Side-chain chemistry of a minibinder against an ankyrin repeat protein

The site on this ankyrin repeat protein from Pycnococcus provasolii posed a mixed chemical problem: its aromatic and aliphatic side chains lay among many arginines, so a binder had to cover nonpolar surface while accommodating charge. All structures here were modeled, and every effect on binding is a prediction rather than a measurement.

Target sequence: MPSPRDAAAARRTNKPSFFEVVDAARADDLPAFRQLLHEYFPDIDDDKTLMRACVEEDRGAGCALHFACDTAARRVVGYILDHAPQSAFNQKARRGGETPLHRVARMCHVGRKCGDDDDEDVVTTKYPYLSLYQELLRRGADPDTLDDQKRRPVDVVVNKGFGWSMGDVRRRVEQLQEEGKVVKK

Starting binder: MSKTREERRAELIAQIQQLLDAIKDAQKTLSYMLRHDDDDDEYWVAMSTLSRLKAEVQALLNKA

In silico complex, binder last:
Amino acid sequence: MPSPRDAAAARRTNKPSFFEVVDAARADDLPAFRQLLHEYFPDIDDDKTLMRACVEEDRGAGCALHFACDTAARRVVGYILDHAPQSAFNQKARRGGETPLHRVARMCHVGRKCGDDDDEDVVTTKYPYLSLYQELLRRGADPDTLDDQKRRPVDVVVNKGFGWSMGDVRRRVEQLQEEGKVVKK
Amino acid sequence: MSKTREERRAELIAQIQQLLDAIKDAQKTLSYMLRHDDDDDEYWVAMSTLSRLKAEVQALLNKA
């Protein structure tokens, strides 16, 4: 029988690091994310069990969902939300206490170049973080969860984007939150 | 002749591109560290911060 040290080394030569799993998530590479996650947890075949294990793997700044939110990795976020337990939607990162909504809120001012800014549908696709914020709310994320500095997600919104006034991004986030409350009722 | 408005704008865009390249280089170093030691909370926090900063700087370049 191999020594415990040799057995541990053998497992590491065939197993990705969790960073490689998260790196695929940050890149919004869903096929790679799924493959690497199965390789990281080779004894888990069920997507729901796998995703529970995935979101419990906190690396200080959060689990894979937090890191996917940092890059607006929409496909990976959707997959995680489809299979993870509901509690993951409000999971607080170990360092700083940020939820997925906090991570997205910090970036809602960030847009990508696209067509005419006056089109309401274009605004949704032009601002991927704002669109992701709306999706998280639709899925049941709680906009009133406080981070370790006692801030709600809306309180971390940045109002310094090109093409946005200082008040418009926060106001838009607040509007999305009110729309989410009406739908829930 | 002094620099034109367009020449100054081009210089700012080049400086922003240099910043983006520096962020990518820092991420390469952190990726190497995390690939070999993926339970250091400070490296993960730094990676999260750089990911957000990279997205913001890229968006700034795209608006220019």

The binder met the target mainly through its second helix, with further contacts from the first helix and the connecting loop. Each variant was made from the best design so far, called the parent sequence.

1. Our calculations indicated that p.Arg52Asn + p.Lys63Ile strongly disfavored complex formation. On helix 2, Arg52 had formed a salt bridge with target Asp70 and lain against Arg106 and Met107, while Lys63 only grazed target Gly163. The variant could not be placed reliably on the target, so its contacts were unknown, and neither edit could be blamed alone.

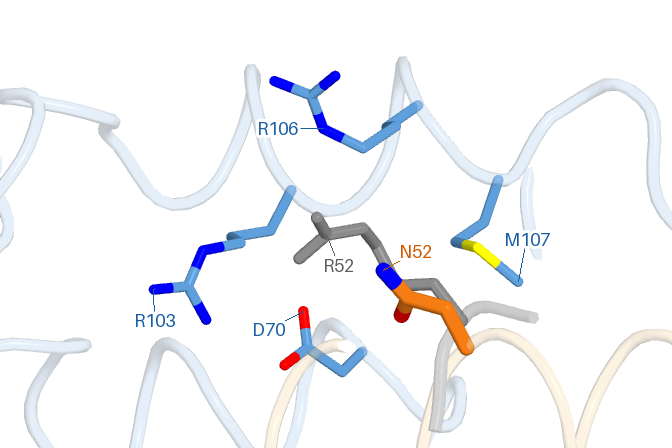
The p.Arg52Asn edit, old side chain gray and new orange, with target Asp70, Arg103, Arg106 and Met107 in blue. The close-ups each come from a single predicted structure, whose polar contacts are dashed; some don't hold up in repeat predictions, and the text doesn't count them.

2. Compared with the parent sequence, p.Arg52Tyr + p.Glu56Met produced looser predicted binding. Tyr52 rested against target Arg106 but made no bridge to Asp70, and Met56 gave up the glutamate's hydrogen bond to target His109. These losses may have outweighed gains elsewhere, including a salt bridge from binder Asp38 to target Arg59.

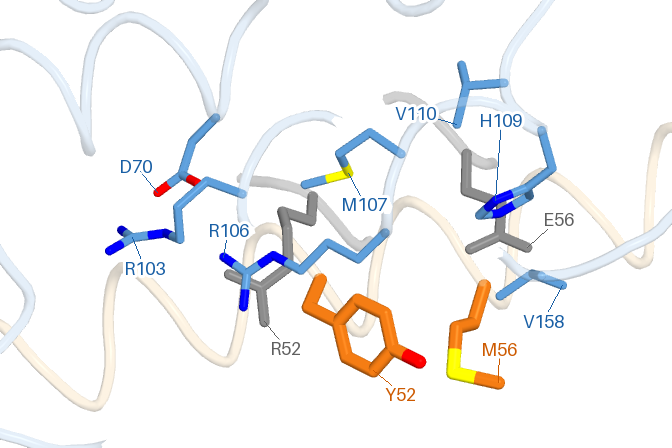
The p.Arg52Tyr + p.Glu56Met edits near target Asp70, Arg106 and His109.

3. When p.Ala55Val was introduced, modeled binding improved greatly. The alanine, on helix 2, had scarcely reached target Met107, Val110 and Tyr129, whereas valine packed against Met107 and Tyr129. Its two extra methyl groups probably filled a hydrophobic gap. This variant became the parent sequence.

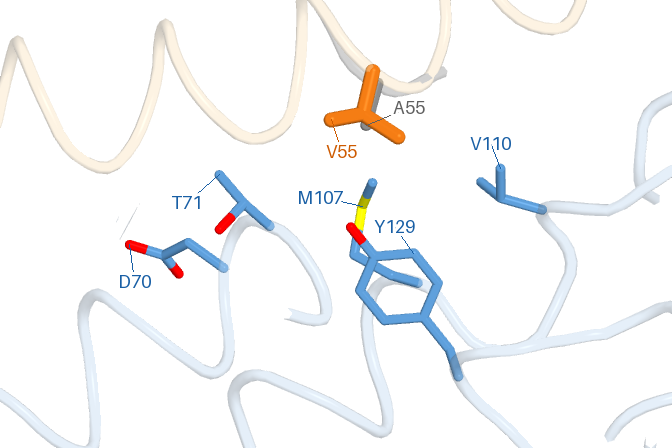
The p.Ala55Val edit beside target Met107, Val110 and Tyr129.

4. For p.Trp44Leu, the computed consequence for complex formation was a large loss. Trp44, on helix 2, had spanned target Phe19, Val22, Arg59 and Phe67, and with leucine no dependable binding arrangement emerged. Hydrophobic character alone apparently could not replace the broad indole ring.

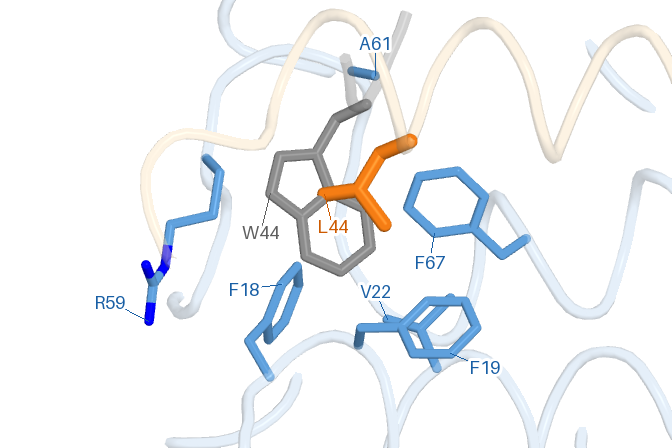
The p.Trp44Leu edit among target Phe19, Val22, Arg59 and Phe67.

5. The model suggested that p.Val55Gln left affinity lower than before. Glutamine still lay against target Met107 but lost Tyr129, consistent with a flexible, polar amide suiting this spot less well than a compact hydrocarbon.

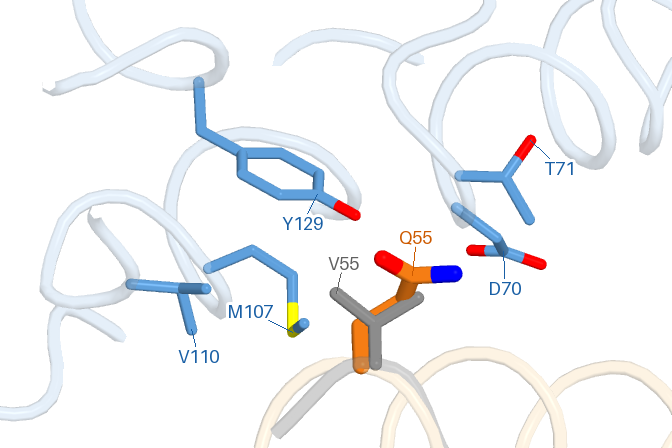
The p.Val55Gln edit with target Met107 and Tyr129.

6. Incorporating p.Arg52Lys + p.Glu56Tyr was predicted to reduce affinity sharply. Lys52 still touched target Asp70 and Met107, but lost the salt bridge while remaining near the like charge of Arg103. Tyr56 kept contact with target Val110 and Phe162 but lost Met107 and the hydrogen bond to His109. Retaining a positive charge had not preserved the bridge, though either edit could have caused the decline.

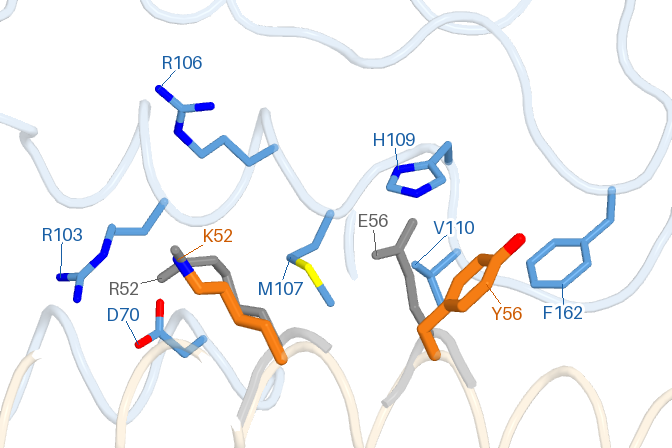
The p.Arg52Lys + p.Glu56Tyr edits near target Asp70, Arg103, His109 and Phe162.

7. Calculations indicated that p.Trp44Gln strongly disfavored binding. Glutamine only brushed target Phe19, Val22 and Phe67, which the indole had covered. Polar links from binder Asp38, Asp41 and Ser48 to target Arg59, Arg94 and Arg103, respectively, also disappeared, suggesting that tryptophan helped seat its neighbors.

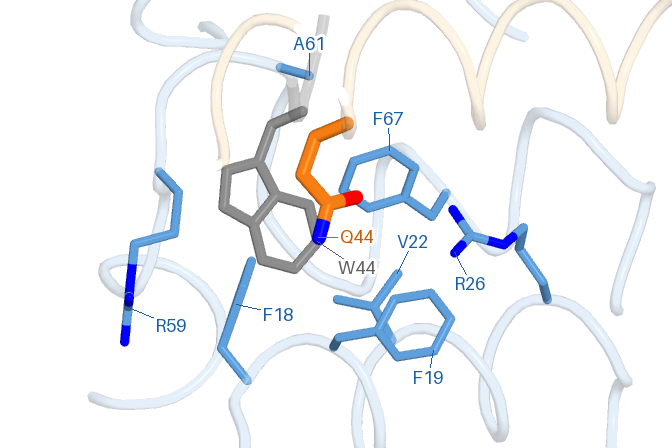
The p.Trp44Gln edit among target Phe19, Val22 and Phe67.

8. Relative to the parent sequence, p.Met47Asn + p.Arg52Ser gave looser modeled binding. On helix 2, Asn47 traded methionine's packing against target Phe19 and Arg26 for a hydrogen bond to Arg26. Ser52 retained target Met107 but lost Asp70. The new bond seemingly did not repay the combined loss of packing and charge pairing.

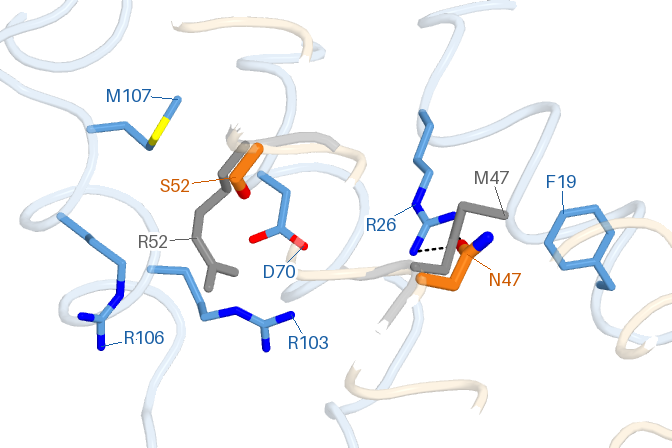
The p.Met47Asn + p.Arg52Ser edits with target Phe19, Arg26, Asp70 and Met107.

9. With p.Ser51Ile introduced, predicted binding declined. This helix 2 serine had hydrogen-bonded to target Arg26, which isoleucine could only lean against. Nearby packing shifted too: binder Met47 lost target Phe19 and Arg26, while binder Tyr43 gained Phe19. A small hydroxyl-bearing side chain probably fitted better beside the guanidinium group.

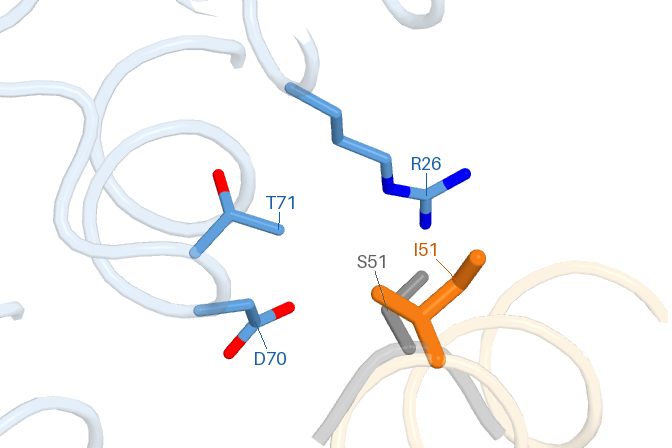
The p.Ser51Ile edit near target Arg26, Asp70 and Thr71.

10. For p.Ser31Ala, the computed result was no appreciable difference in complex formation. Both side chains rested on target Phe19 from helix 1, so the hydroxyl appeared dispensable. The parent sequence kept serine.

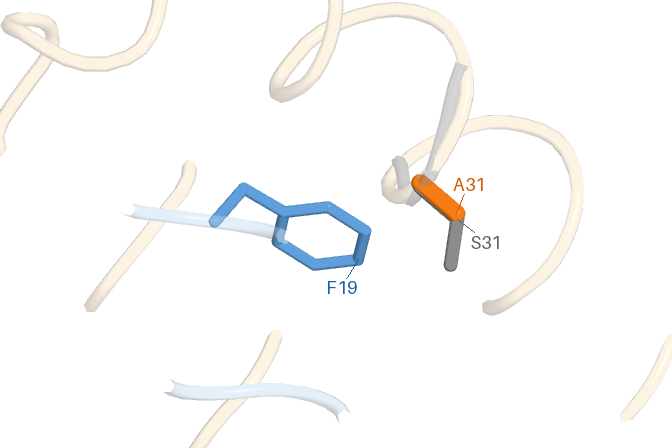
The p.Ser31Ala edit beside target Phe19.

11. The model suggested that p.Ala59Leu left affinity far lower. Alanine, late in helix 2, had lightly touched target Val110 and Gly111, and leucine made fuller contact with Val110. The contacts did not explain the loss, although room beside this target loop may have been limited.

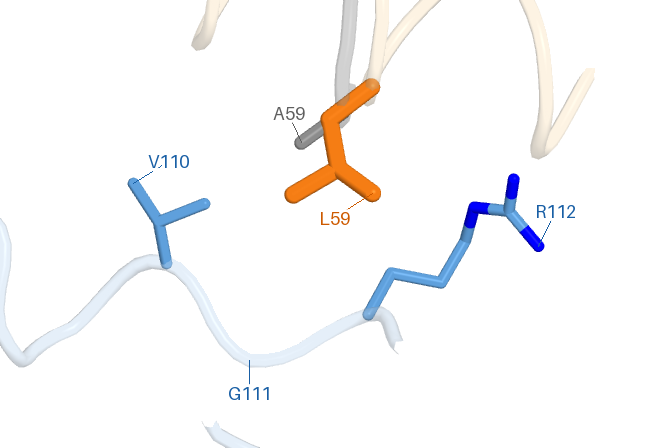
The p.Ala59Leu edit with target Val110, Gly111 and Arg112.

12. Incorporating p.Leu60Met + p.Lys63Asn boosted predicted affinity. Near the binder's C terminus, Met60 made less contact with target Phe162 than leucine had. Asn63 replaced lysine's glancing contact with target Gly163 by packing against Lys113 and hydrogen-bonding to its backbone. That bond was a plausible source of the gain, but the edits were not tested separately. Both entered the parent sequence.

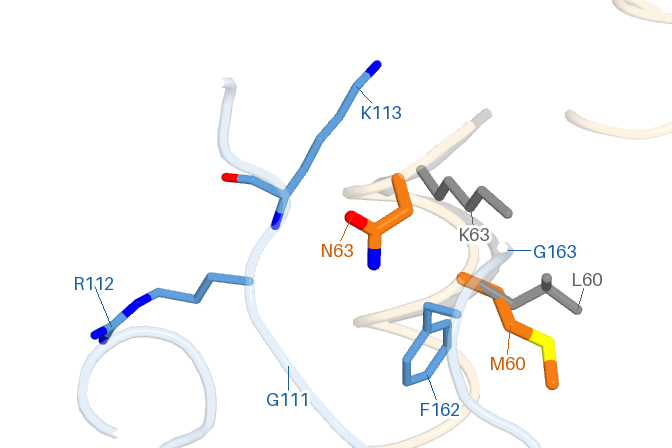
The p.Leu60Met + p.Lys63Asn edits near target Lys113, Phe162 and Gly163.

13. Our calculations indicated that p.Arg35Lys + p.Glu56Gln was roughly neutral toward complex formation. On helix 1, Lys35 lost arginine's packing against target Phe19 and its salt bridge with Glu20. Gln56 kept the hydrogen bond to target His109 and lay against Met107, so that bond did not seem to require a charge. Neither edit was retained.

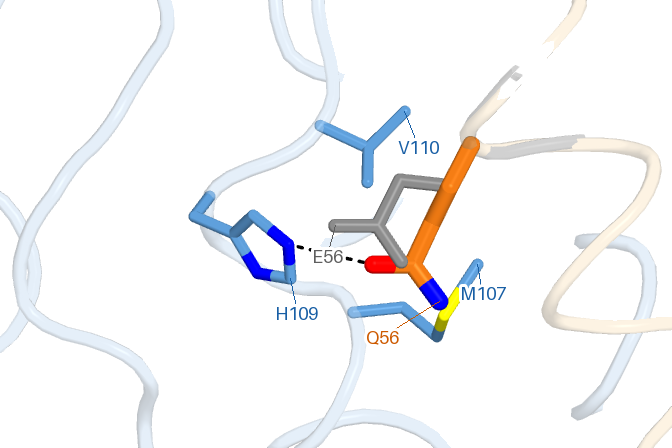
The p.Glu56Gln edit beside target Met107, His109 and Val110.

14. Compared with the updated parent sequence, p.Trp44Gln again produced much looser predicted binding. This time glutamine hydrogen-bonded to target Arg26, but the indole's packing was gone, as were the bonds from binder Ser48 to target Asp70 and binder Ser51 to target Arg26. New polar contacts elsewhere apparently could not compensate.

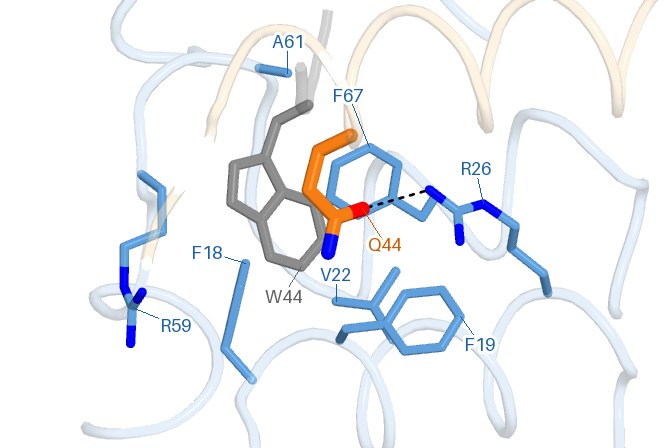
The p.Trp44Gln edit with target Phe19, Val22, Arg26 and Phe67.

15. When p.Glu42Lys was introduced, modeled binding held about steady. The charge reversal, early in helix 2, removed a salt bridge to target Arg95, and binder Asp41 lost its bridge to target Arg94. A new bridge from binder Asp38 to target Arg59 may have helped offset this. Glu42 stayed.

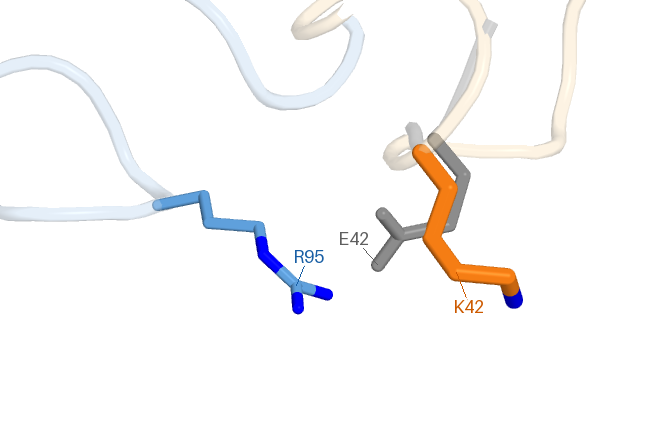
The p.Glu42Lys edit beside target Arg95.

16. The edit p.Glu6Gln made essentially no difference to computed complex formation. Neither side chain at this helix 1 position made lasting contact with the target, which probably explained the indifference. The edit was not carried forward.

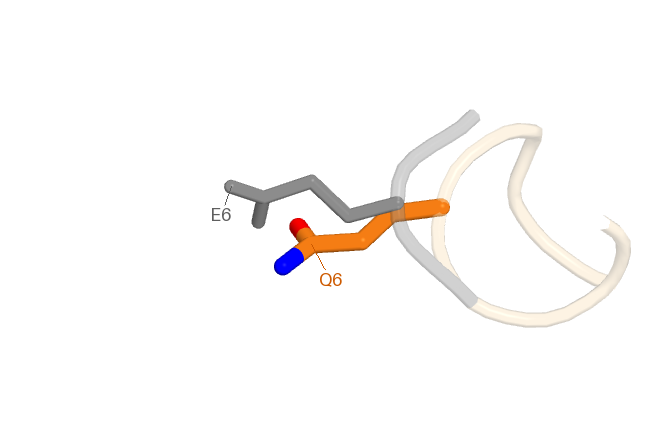
The p.Glu6Gln edit, with no target residue close enough to be drawn.

17. The model suggested that p.Val55Trp left affinity much lower than before. Valine had nestled against target Thr71, Met107 and Tyr129, whereas tryptophan lay on Met107 and Val110. Binder Arg52 also lost its packing against target Asp70. The indole was probably too large for the space that valine filled.

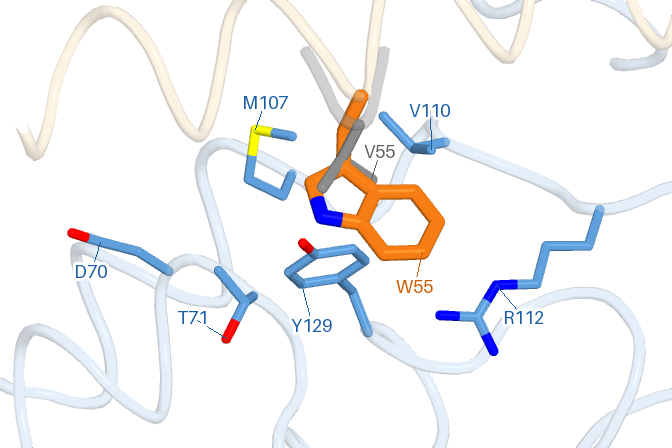
The p.Val55Trp edit among target Thr71, Met107, Val110 and Tyr129.

18. Incorporating p.Ser48Trp + p.Met60Lys was predicted to reduce affinity. Trp48, in the middle of helix 2, contacted target Ala61, Phe67 and Arg103 but gave up serine's hydrogen bonds to Asp70 and Arg103. Lys60 exchanged a faint contact with target Phe162 for proximity to the positive charge of target Lys160. Lost bonds, repulsion or both could have been responsible.

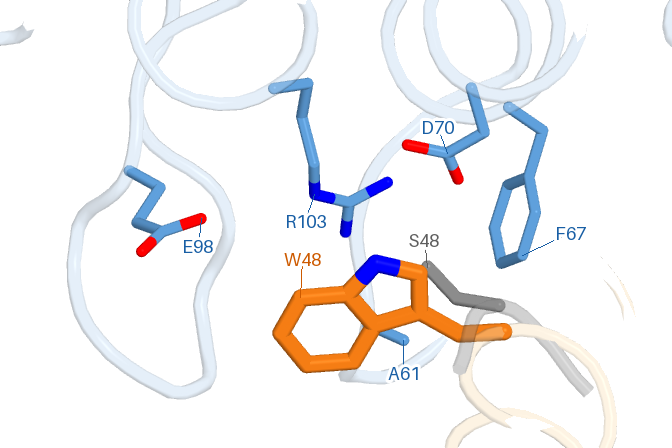
The p.Ser48Trp edit with target Ala61, Phe67, Asp70 and Arg103.

The best design overall was variant 12, carrying p.Ala55Val + p.Leu60Met + p.Lys63Asn. Its interface was modeled with confidence, and its predicted binding was far better than that of the starting binder.

Final binder: MSKTREERRAELIAQIQQLLDAIKDAQKTLSYMLRHDDDDDEYWVAMSTLSRLKVEVQAMLNNA

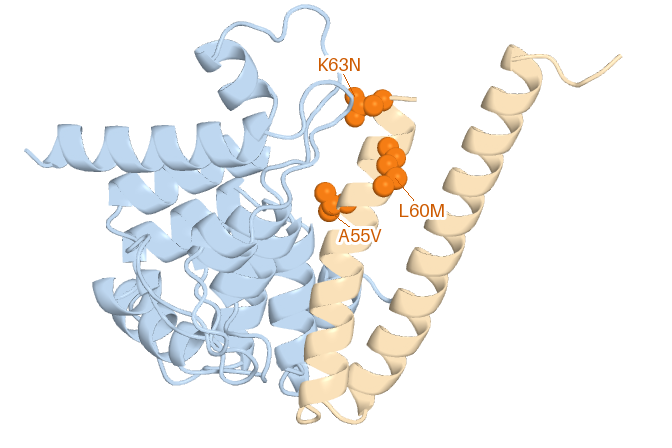
The final complex, with the target pale blue, the binder pale orange and the side chains that differ from the start as orange spheres.

Taken together, the predictions favored a second helix with two nonpolar anchors of different sizes: a broad tryptophan at binder position 44, over target Phe19, Val22 and Phe67, and a compact valine at 55, against target Met107 and Tyr129. Between them, they favored a small hydrogen-bonding serine at 51, facing target Arg26.

Paired edits gave less direct support for binder Ser48 and Arg52 engaging target Asp70, glutamate or glutamine at 56 bonding to target His109, and Asn63, introduced with Met60, reaching the backbone of target Lys113. Binder positions 6, 31, 35 and 42 tolerated the edits tried. The predictions argued against replacing Trp44 with smaller side chains, putting a polar or oversized residue at 55, enlarging Ala59 to leucine, or trading the central polar contacts for bulk.